Engineer: The target is a bacterial thiamine biosynthesis protein: MRAIVVNGRAMPIPGGGCVADLVEALGHTGKRIAVELNGDIVPRGRYRDVALNAGDHIEIVIAVGGG

The starting nanobody, numbered sequentially along its chain, is: QVQLQESGGGLVMTGGSLRLSCAVSGRTFNIVIYAWFRQAPGKEREFVSGMTSSGSLTYSADSVKDRFTISRDKTKNTVYLQMNSLKPEDTAVYYCAAWSASPAGGSGTLLIESYWGQGTQVTVSS

Predicted starting complex, target first:
């Protein structure tokens, strides 16, 4: 089984199975984004160090506005 | 808004090879993942192989990773599954699937959607 839940929808775990692979697949690299894995913020510097496992819940938010 | 059409299934002998094709049409620019799934009689649908739309990552279920290869021809908008060293347990309906990710208005949230083909039968005989 290789499914995760991203923003409330099931999808397969991409590639080597780390947060960086997911962010790359979604096309949002280097931008102001927030990534939560099972309720915990994943800092951008840790994307390659944090594994995804089947059933993980990920929330991705793109920064909106300033201020 | 994405249509997927599989082809290339059929009857093949154990040890043989087959290449499945999946023609992708519609609003494809937001697709982030393509995948193949299969469903054998009396079993749940299972993941076979997947790739990012860019092609940067490909990955397969352990049961097929040495024998099956997913690929994509970007100019033809076609996804392939090359199946080698086929075994009777590979007998199943094979489904092409895709996931899209798009902005959901002004909230900064991504909307994830999935799309599925109708399937193509692969039968492996001894």
């Amino acid at each position: 089984m290789r499914a995760i839940v991203v923003n409330g929808r099931a999808m397969p775990i991409p590639g080597g199975g780390c947060v960086a692979d997911l962010v790359e697949a979604l096309g949002h690299t280097g931008k102001r984004i927030a990534v939560e894995l099972n309720g915990d913020i994943v800092p951008r510097g840790r994307y390659r160090d944090v594994a995804l496992n089947a059933g993980d819940h990920i929330e991705i938010v793109i920064a909106v506005g300033g201020g | 808004q994405v249509q997927l059409q599989e082809s290339g299934g059929g009857l093949v002998m154990t040890g043989g090879s087959l290449r499945l094709s999946c023609a992708v049409s519609g609003r494809t620019f937001n697709i982030v993942i393509y995948a193949w799934f299969r469903q054998a009689p009396g079993k749940e649908r299972e993941f076979v192989s997947g790739m990012t739309s860019s092609g940067s990552l490909t990955y397969s279920a352990d049961s097929v990773k040495d024998r099956f290869t997913i690929s994509r021809d970007k100019t033809k908008n076609t996804v392939y599954l090359q199946m080698n060293s086929l075994k009777p347990e590979d007998t199943a309906v094979y489904y092409c699937a895709a996931w899209s990710a798009s902005p959901a208005g002004g909230s900064g949230t991504l909307l994830i959607e999935s799309y599925w083909g109708q399937g193509t039968q692969v039968t492996v005989s001894s």

Analyst: All structures and binding outcomes here are predictions from modelled interfaces, not measurements.

Engineer: The first step is Y59F in the binder's CDR2, where the tyrosine rests against the target's P14 and G15. What happens?

Analyst: Predicted binding is stronger, so this becomes the parent. F59 keeps those contacts and also reaches the target's P12 and I13. Losing the hydroxyl may let the ring settle more fully along this proline-rich stretch.

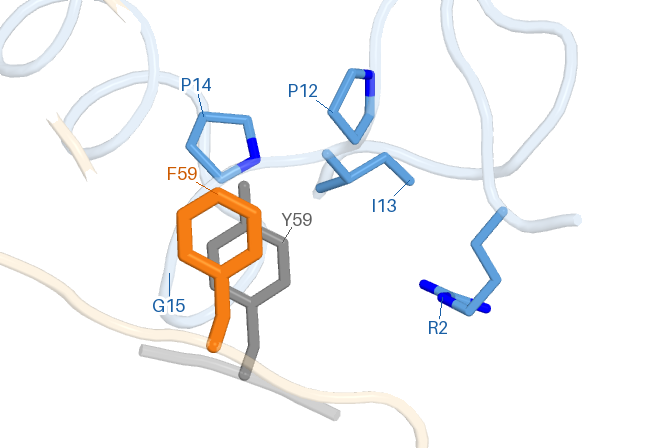
Y59F beside target P12, I13, P14 and G15, with the old side chain gray, the new one orange and target residues blue. Here and below, any dashes link polar atoms that lie close in one sampled model; the text follows the consensus of the predictions, so the two can differ.

Engineer: What about S53V+S54R in CDR2? Neither serine has a lasting contact with the target.

Analyst: The pair is a predicted gain and is carried forward. V53 stays clear of the target, while R54 grazes its E24, G27 and T29. Binder I33 loses target M11 and A25. A long, positive side chain near acidic E24 could help, but the two changes aren't separated.

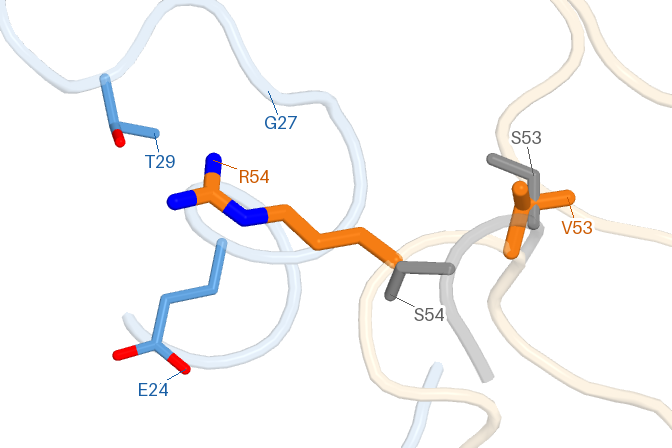
S53V+S54R with target E24, G27 and T29.

Engineer: And N30D, at a CDR1 position with no steady hold on the target?

Analyst: Predicted affinity is essentially unchanged, and the parent stays. D30 makes no steady contact either, which probably explains the tolerance. Elsewhere, binder I33 regains target M11 and binder E113 forms a salt bridge with target R9, without a net benefit.

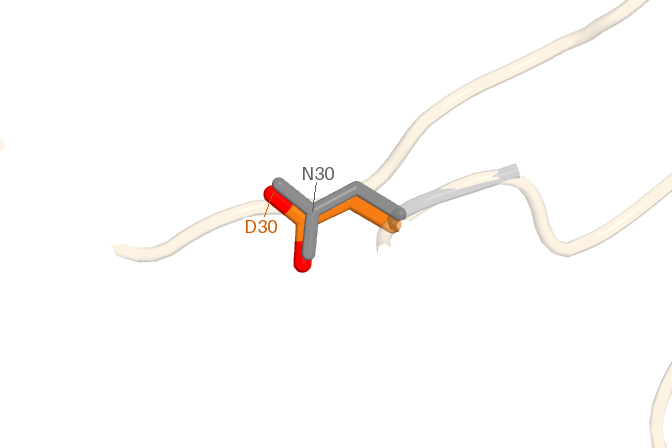
N30D, with no target residue close enough to be drawn.

Engineer: In CDR3, L110 lies against target H28 and hydrogen-bonds through its backbone to N7, while S114 touches target R9. How does L110W+S114Y fare?

Analyst: It is expected to be a much weaker binder and is dropped. W110 keeps the N7 bond, hydrogen-bonds to H28 and meets target I60 and I62, while Y114 only brushes target R9 and A10. The contacts don't explain so large a loss, though the two bulky rings may be hard for the loop to accommodate.

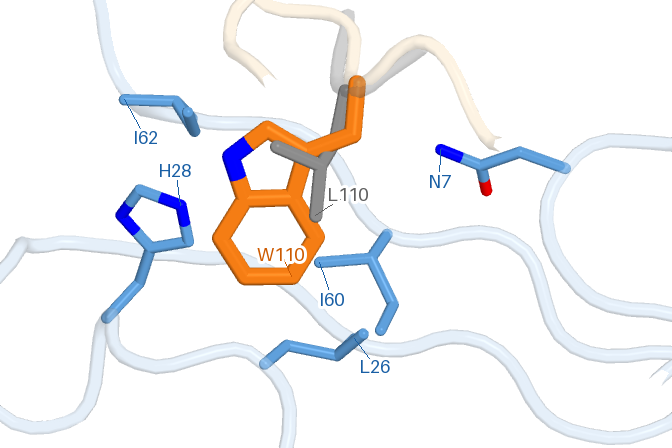
L110W with target N7, L26, H28, I60 and I62.

Engineer: Next is V32D+I112N. V32 in CDR1 touches target L26, and I112 in CDR3 contacts target V6 and R9, with a backbone hydrogen bond to R9.

Analyst: That is a large predicted loss, so the parent stands. The variant has no reliable placement on the target, leaving no new contacts to read. Putting polar groups against greasy L26 and V6 plausibly costs hydration with little in return, but either change could be responsible.

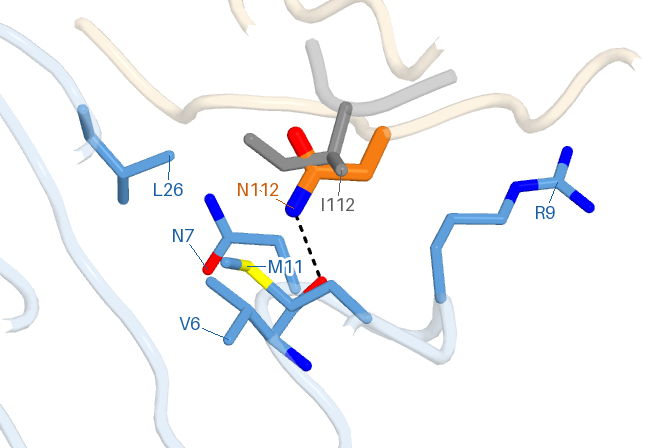
I112N with target V6, N7, R9, M11 and L26.

Engineer: What does F59E+E113W+S114D do? F59 covers target P12, P14 and G15. In CDR3, E113 skims target R9 and S114 leans on it.

Analyst: Predicted affinity is higher, and this becomes the parent. E59 touches target M1 and P14 and hydrogen-bonds to the G15 backbone. W113 lies against M1 and P12, and D114 forms a salt bridge with R9.

The binder also shifts. Its V32, I33 and T52 gain target A25, M1 and P14, respectively. Its framework F47 leaves P12, and its G108 and L110 lose backbone bonds to target I62 and N7. A ring over methionine and proline and an acid beside arginine both make chemical sense, but the credit belongs to the trio.

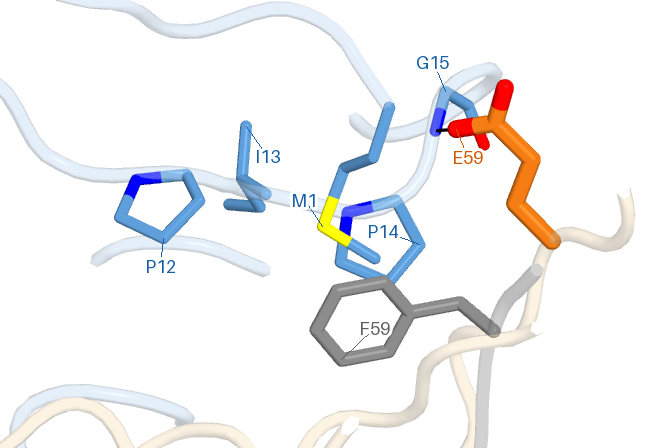
F59E with target M1, P12, I13, P14 and G15.

Engineer: L57 in CDR2 now sits against target I13, P14, G17 and D21. How about L57F?

Analyst: Predicted binding is far weaker, so leucine stays. F57 retains only P14 and G17. Binder E59 gains a hydrogen bond to the target's M1 backbone, but binder A101 loses its backbone bond to R9. Leucine's particular shape seems to fit between the target's loop and helix in a way the flat ring cannot match.

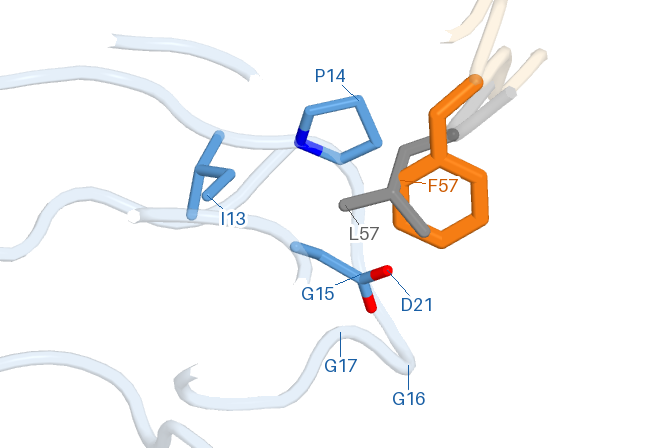
L57F with target I13, P14, G15, G16, G17 and D21.

Engineer: Then R54Y+G55H in CDR2? R54 runs along target E24, A25 and G27, and G55 just reaches E24.

Analyst: This is expected to be a weaker binder and is set aside. Y54 holds only E24, and H55 has no steady contact, although binder I33 picks up target M11. Losing arginine's reach and charge at the end of the helix may matter, as may losing glycine's flexibility.

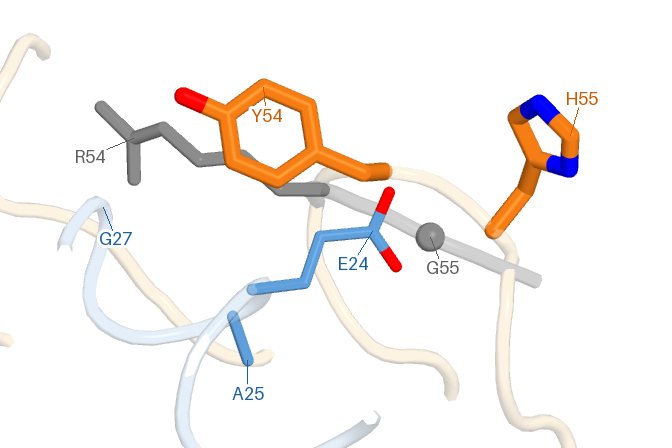
R54Y+G55H with target E24, A25 and G27.

Engineer: What about T58S? This CDR2 threonine only grazes target P14 and G15.

Analyst: Predicted binding is about level, and the parent is retained. S58 still brushes P14. The threonine's extra methyl group apparently contributes little at this edge of the interface.

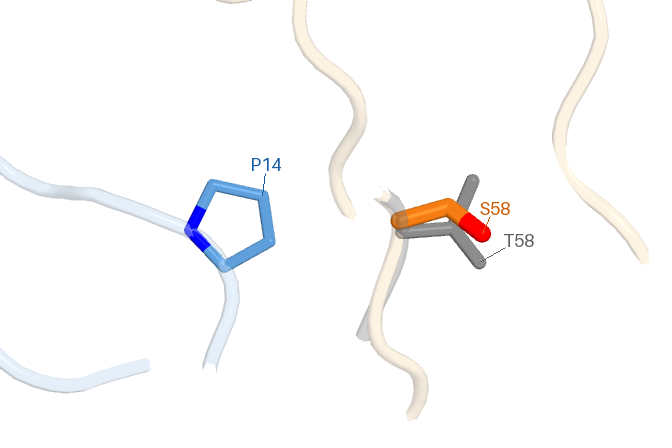
T58S with target P14.

Engineer: Now S100G+T109S+I112V, all in CDR3. S100 has a backbone hydrogen bond to target R9, T109 has no stable contact, and I112 rests on target P12.

Analyst: There is no clear predicted gain or loss, so these aren't kept. G100 preserves the bond, which needs no side chain. S109 lightly touches target A10, and V112 lightly touches R9. Binder A101 and P103 lose R9, but binder G108 makes a backbone bond with A10, and binder L111 meets A10 and M11. The loop appears to trade one set of contacts for a comparable one.

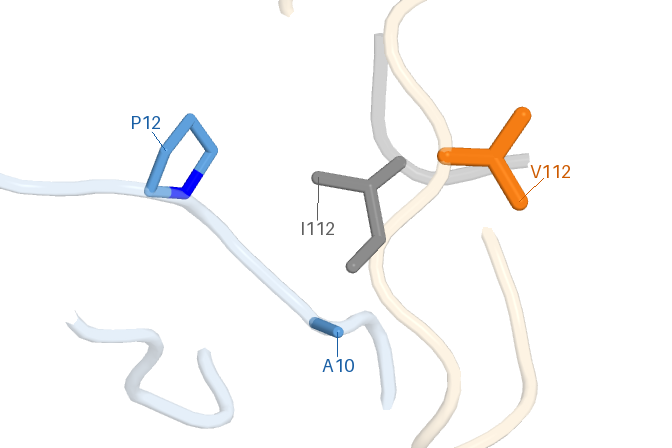
I112V with target A10 and P12.

Engineer: T52 in CDR2 touches both P14 and A25 of the target. What comes of T52Q?

Analyst: Predicted affinity is lower, and threonine remains. Q52 keeps both contacts, but binder R54 loses target G27 and binder L57 loses target I13. The longer side chain probably nudges its neighbours out of place.

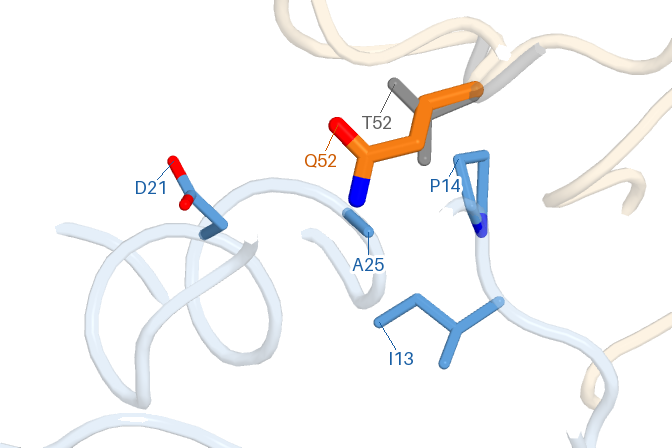
T52Q with target I13, P14, D21 and A25.

Engineer: And W99F in CDR3? The tryptophan lies along target R9, M11 and P12 and hydrogen-bonds to the A10 backbone.

Analyst: Predicted affinity holds about steady, and the parent keeps W99. F99 covers the same residues without the hydrogen bond. Binder R54 gains a bond to the target's A25 backbone, and binder L111 gains A10 and M11, while binder A101 loses its R9 bond and I112 leaves P12. An aromatic face seems sufficient here, though those adjustments may be compensating.

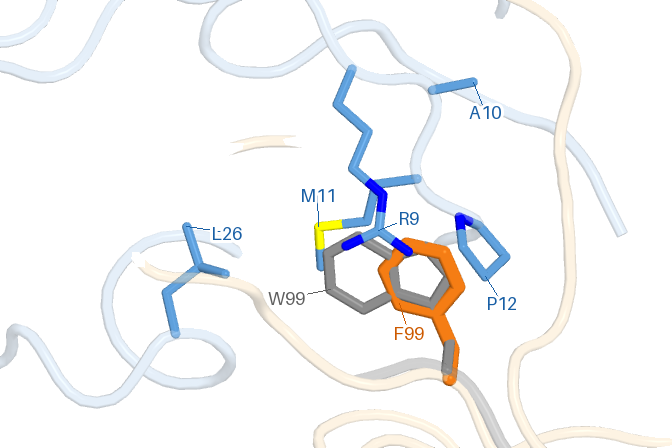
W99F with target R9, A10, M11, P12 and L26.

Engineer: How does G50R+P103Y+D114F turn out? G50 in CDR2 is in faint contact with target M1 and P14. In CDR3, P103 rests on target R9 and D114 forms a salt bridge with it.

Analyst: Predicted binding is much weaker, and none is adopted. The modelled complex is too uncertain to assign contacts. Phenylalanine cannot make the salt bridge, arginine may crowd the space around position 50, and removing proline may loosen CDR3. Their separate effects are unknown.

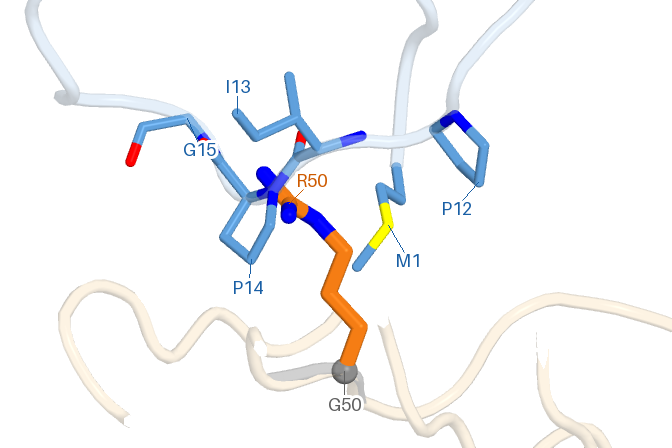
G50R, laid onto the parent's pose, with target M1, P12, I13, P14 and G15.

Engineer: What about M51F+G55N in CDR2? M51 skims target M1 and P14, and G55 skims E24.

Analyst: It is a predicted loss, leaving the parent in place. F51 has no steady contact, while N55 hydrogen-bonds to the target's G15 backbone. Binder T52 and R54 gain bonds to the G15 and E24 backbones, and binder I33 moves from M1 to P14. However, binder V32 loses L26, and T52 loses P14. The new hydrogen bonds may not repay the disturbed nonpolar packing.

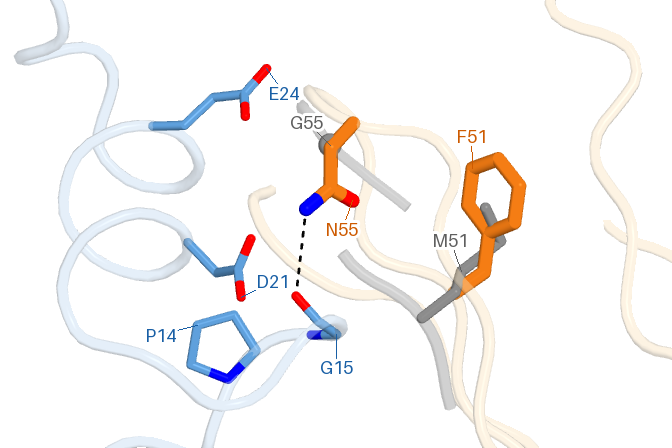
M51F+G55N with target P14, G15, D21 and E24.

Engineer: In CDR1, V32 touches target A25 and L26, and I33 touches target M1. What happens with V32F+I33R?

Analyst: The variant is expected to be a far weaker binder and isn't kept. No dependable binding arrangement emerges. A large ring and a long, charged side chain probably suit these nonpolar contacts poorly. Together with V32D+I112N, this suggests that position 32 prefers something compact and hydrophobic, though it never changes alone.

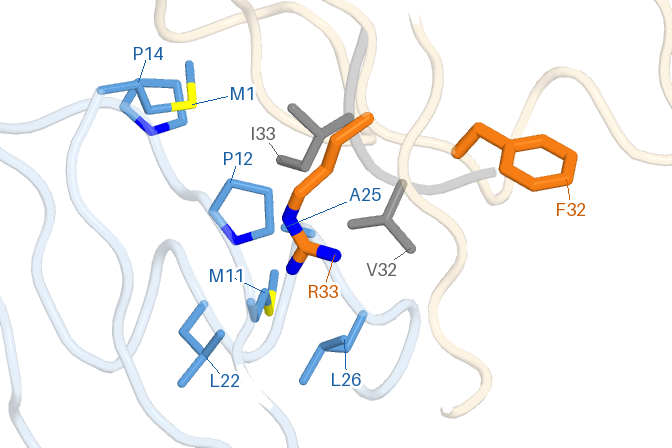
V32F+I33R, laid onto the parent's pose, with target M1, M11, P12, P14, L22, A25 and L26.

Engineer: Consider L57I+S100H+D114N. L57 contacts target I13, P14, G17 and D21. S100 has its backbone bond to target R9, and D114 its salt bridge.

Analyst: Predicted binding is weaker, so the parent stays. I57 only brushes P14 and G15, H100 has no steady contact, and N114 makes a neutral hydrogen bond to R9. The binder shifts, gaining some contacts, but its V32 and T52 lose target A25 and its I33 leaves M1. A looser fit at 57 and a poorer hold on R9 could both contribute.

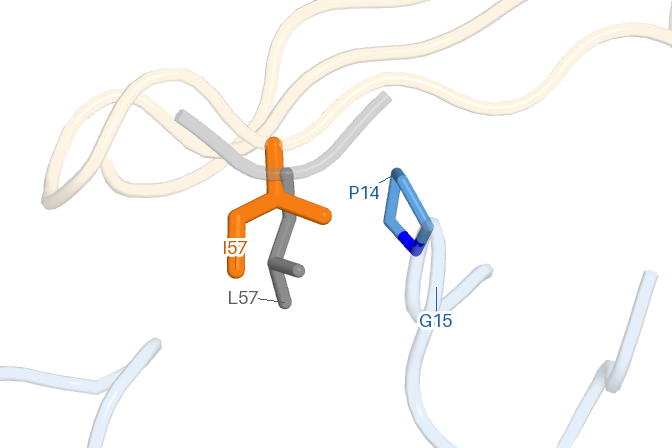
L57I with target P14 and G15, the parent laid onto the variant's pose.

Engineer: And G50N+R54H+L57I? G50 grazes target M1 and P14, R54 spans target E24, A25 and G27, and L57 meets target I13, P14, G17 and D21.

Analyst: That brings a large predicted loss and is dropped. N50 has no steady contact, H54 keeps A25 and G27 but not E24, and I57 touches only G15 and D21. Binder T52 and E59 lose P14, and binder I33 loses M1. CDR2 seems to slip from its seat on P14, though no single change can be blamed.

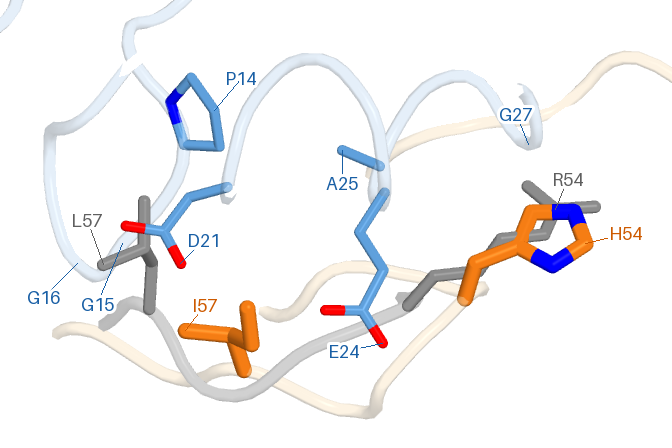
R54H+L57I with target P14, G15, G16, D21, E24, A25 and G27.

Engineer: Which design comes out best overall?

Analyst: The parent from step six, which carries S53V+S54R+Y59E+E113W+S114D relative to the start. It is expected to be a much stronger binder than the starting nanobody, and its modelled interface is confident. Its sequence is: QVQLQESGGGLVMTGGSLRLSCAVSGRTFNIVIYAWFRQAPGKEREFVSGMTVRGSLTESADSVKDRFTISRDKTKNTVYLQMNSLKPEDTAVYYCAAWSASPAGGSGTLLIWDYWGQGTQVTVSS

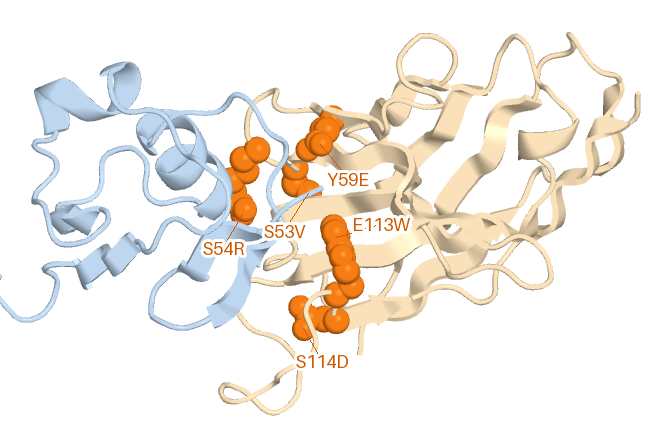
The final complex, with the target pale blue, the binder pale orange and side chains that differ from the start as orange spheres.

Engineer: So what does this target want from a binder?

Analyst: The predictions favor nonpolar cover over the target's M1, M11, P12 and P14, with polar partners nearby. In CDR3, that means tryptophan or phenylalanine at 99, W113 over M1 and P12, and acidic D114 beside R9, which also takes backbone hydrogen bonds from the loop.

In CDR2, they favor compact T52, leucine at 57 between the target's loop and helix, R54 along E24, A25 and G27, and E59 bonding to the G15 backbone. In CDR1, they favor the aliphatic V32 against A25 and L26, and I33 against M1. Support is most direct at 52, 57 and 99, which change alone, while most other preferences are inferred from combinations. Conservative changes at 30 and 58 matter little.

The predictions argue against phenylalanine at 57 and glutamine at 52. More tentatively, they disfavor charge or bulk at 32 and 33, replacing the glycines at 50 and 55, and an aromatic ring at 114. Added contacts are no guarantee of a predicted gain, especially when existing packing is lost.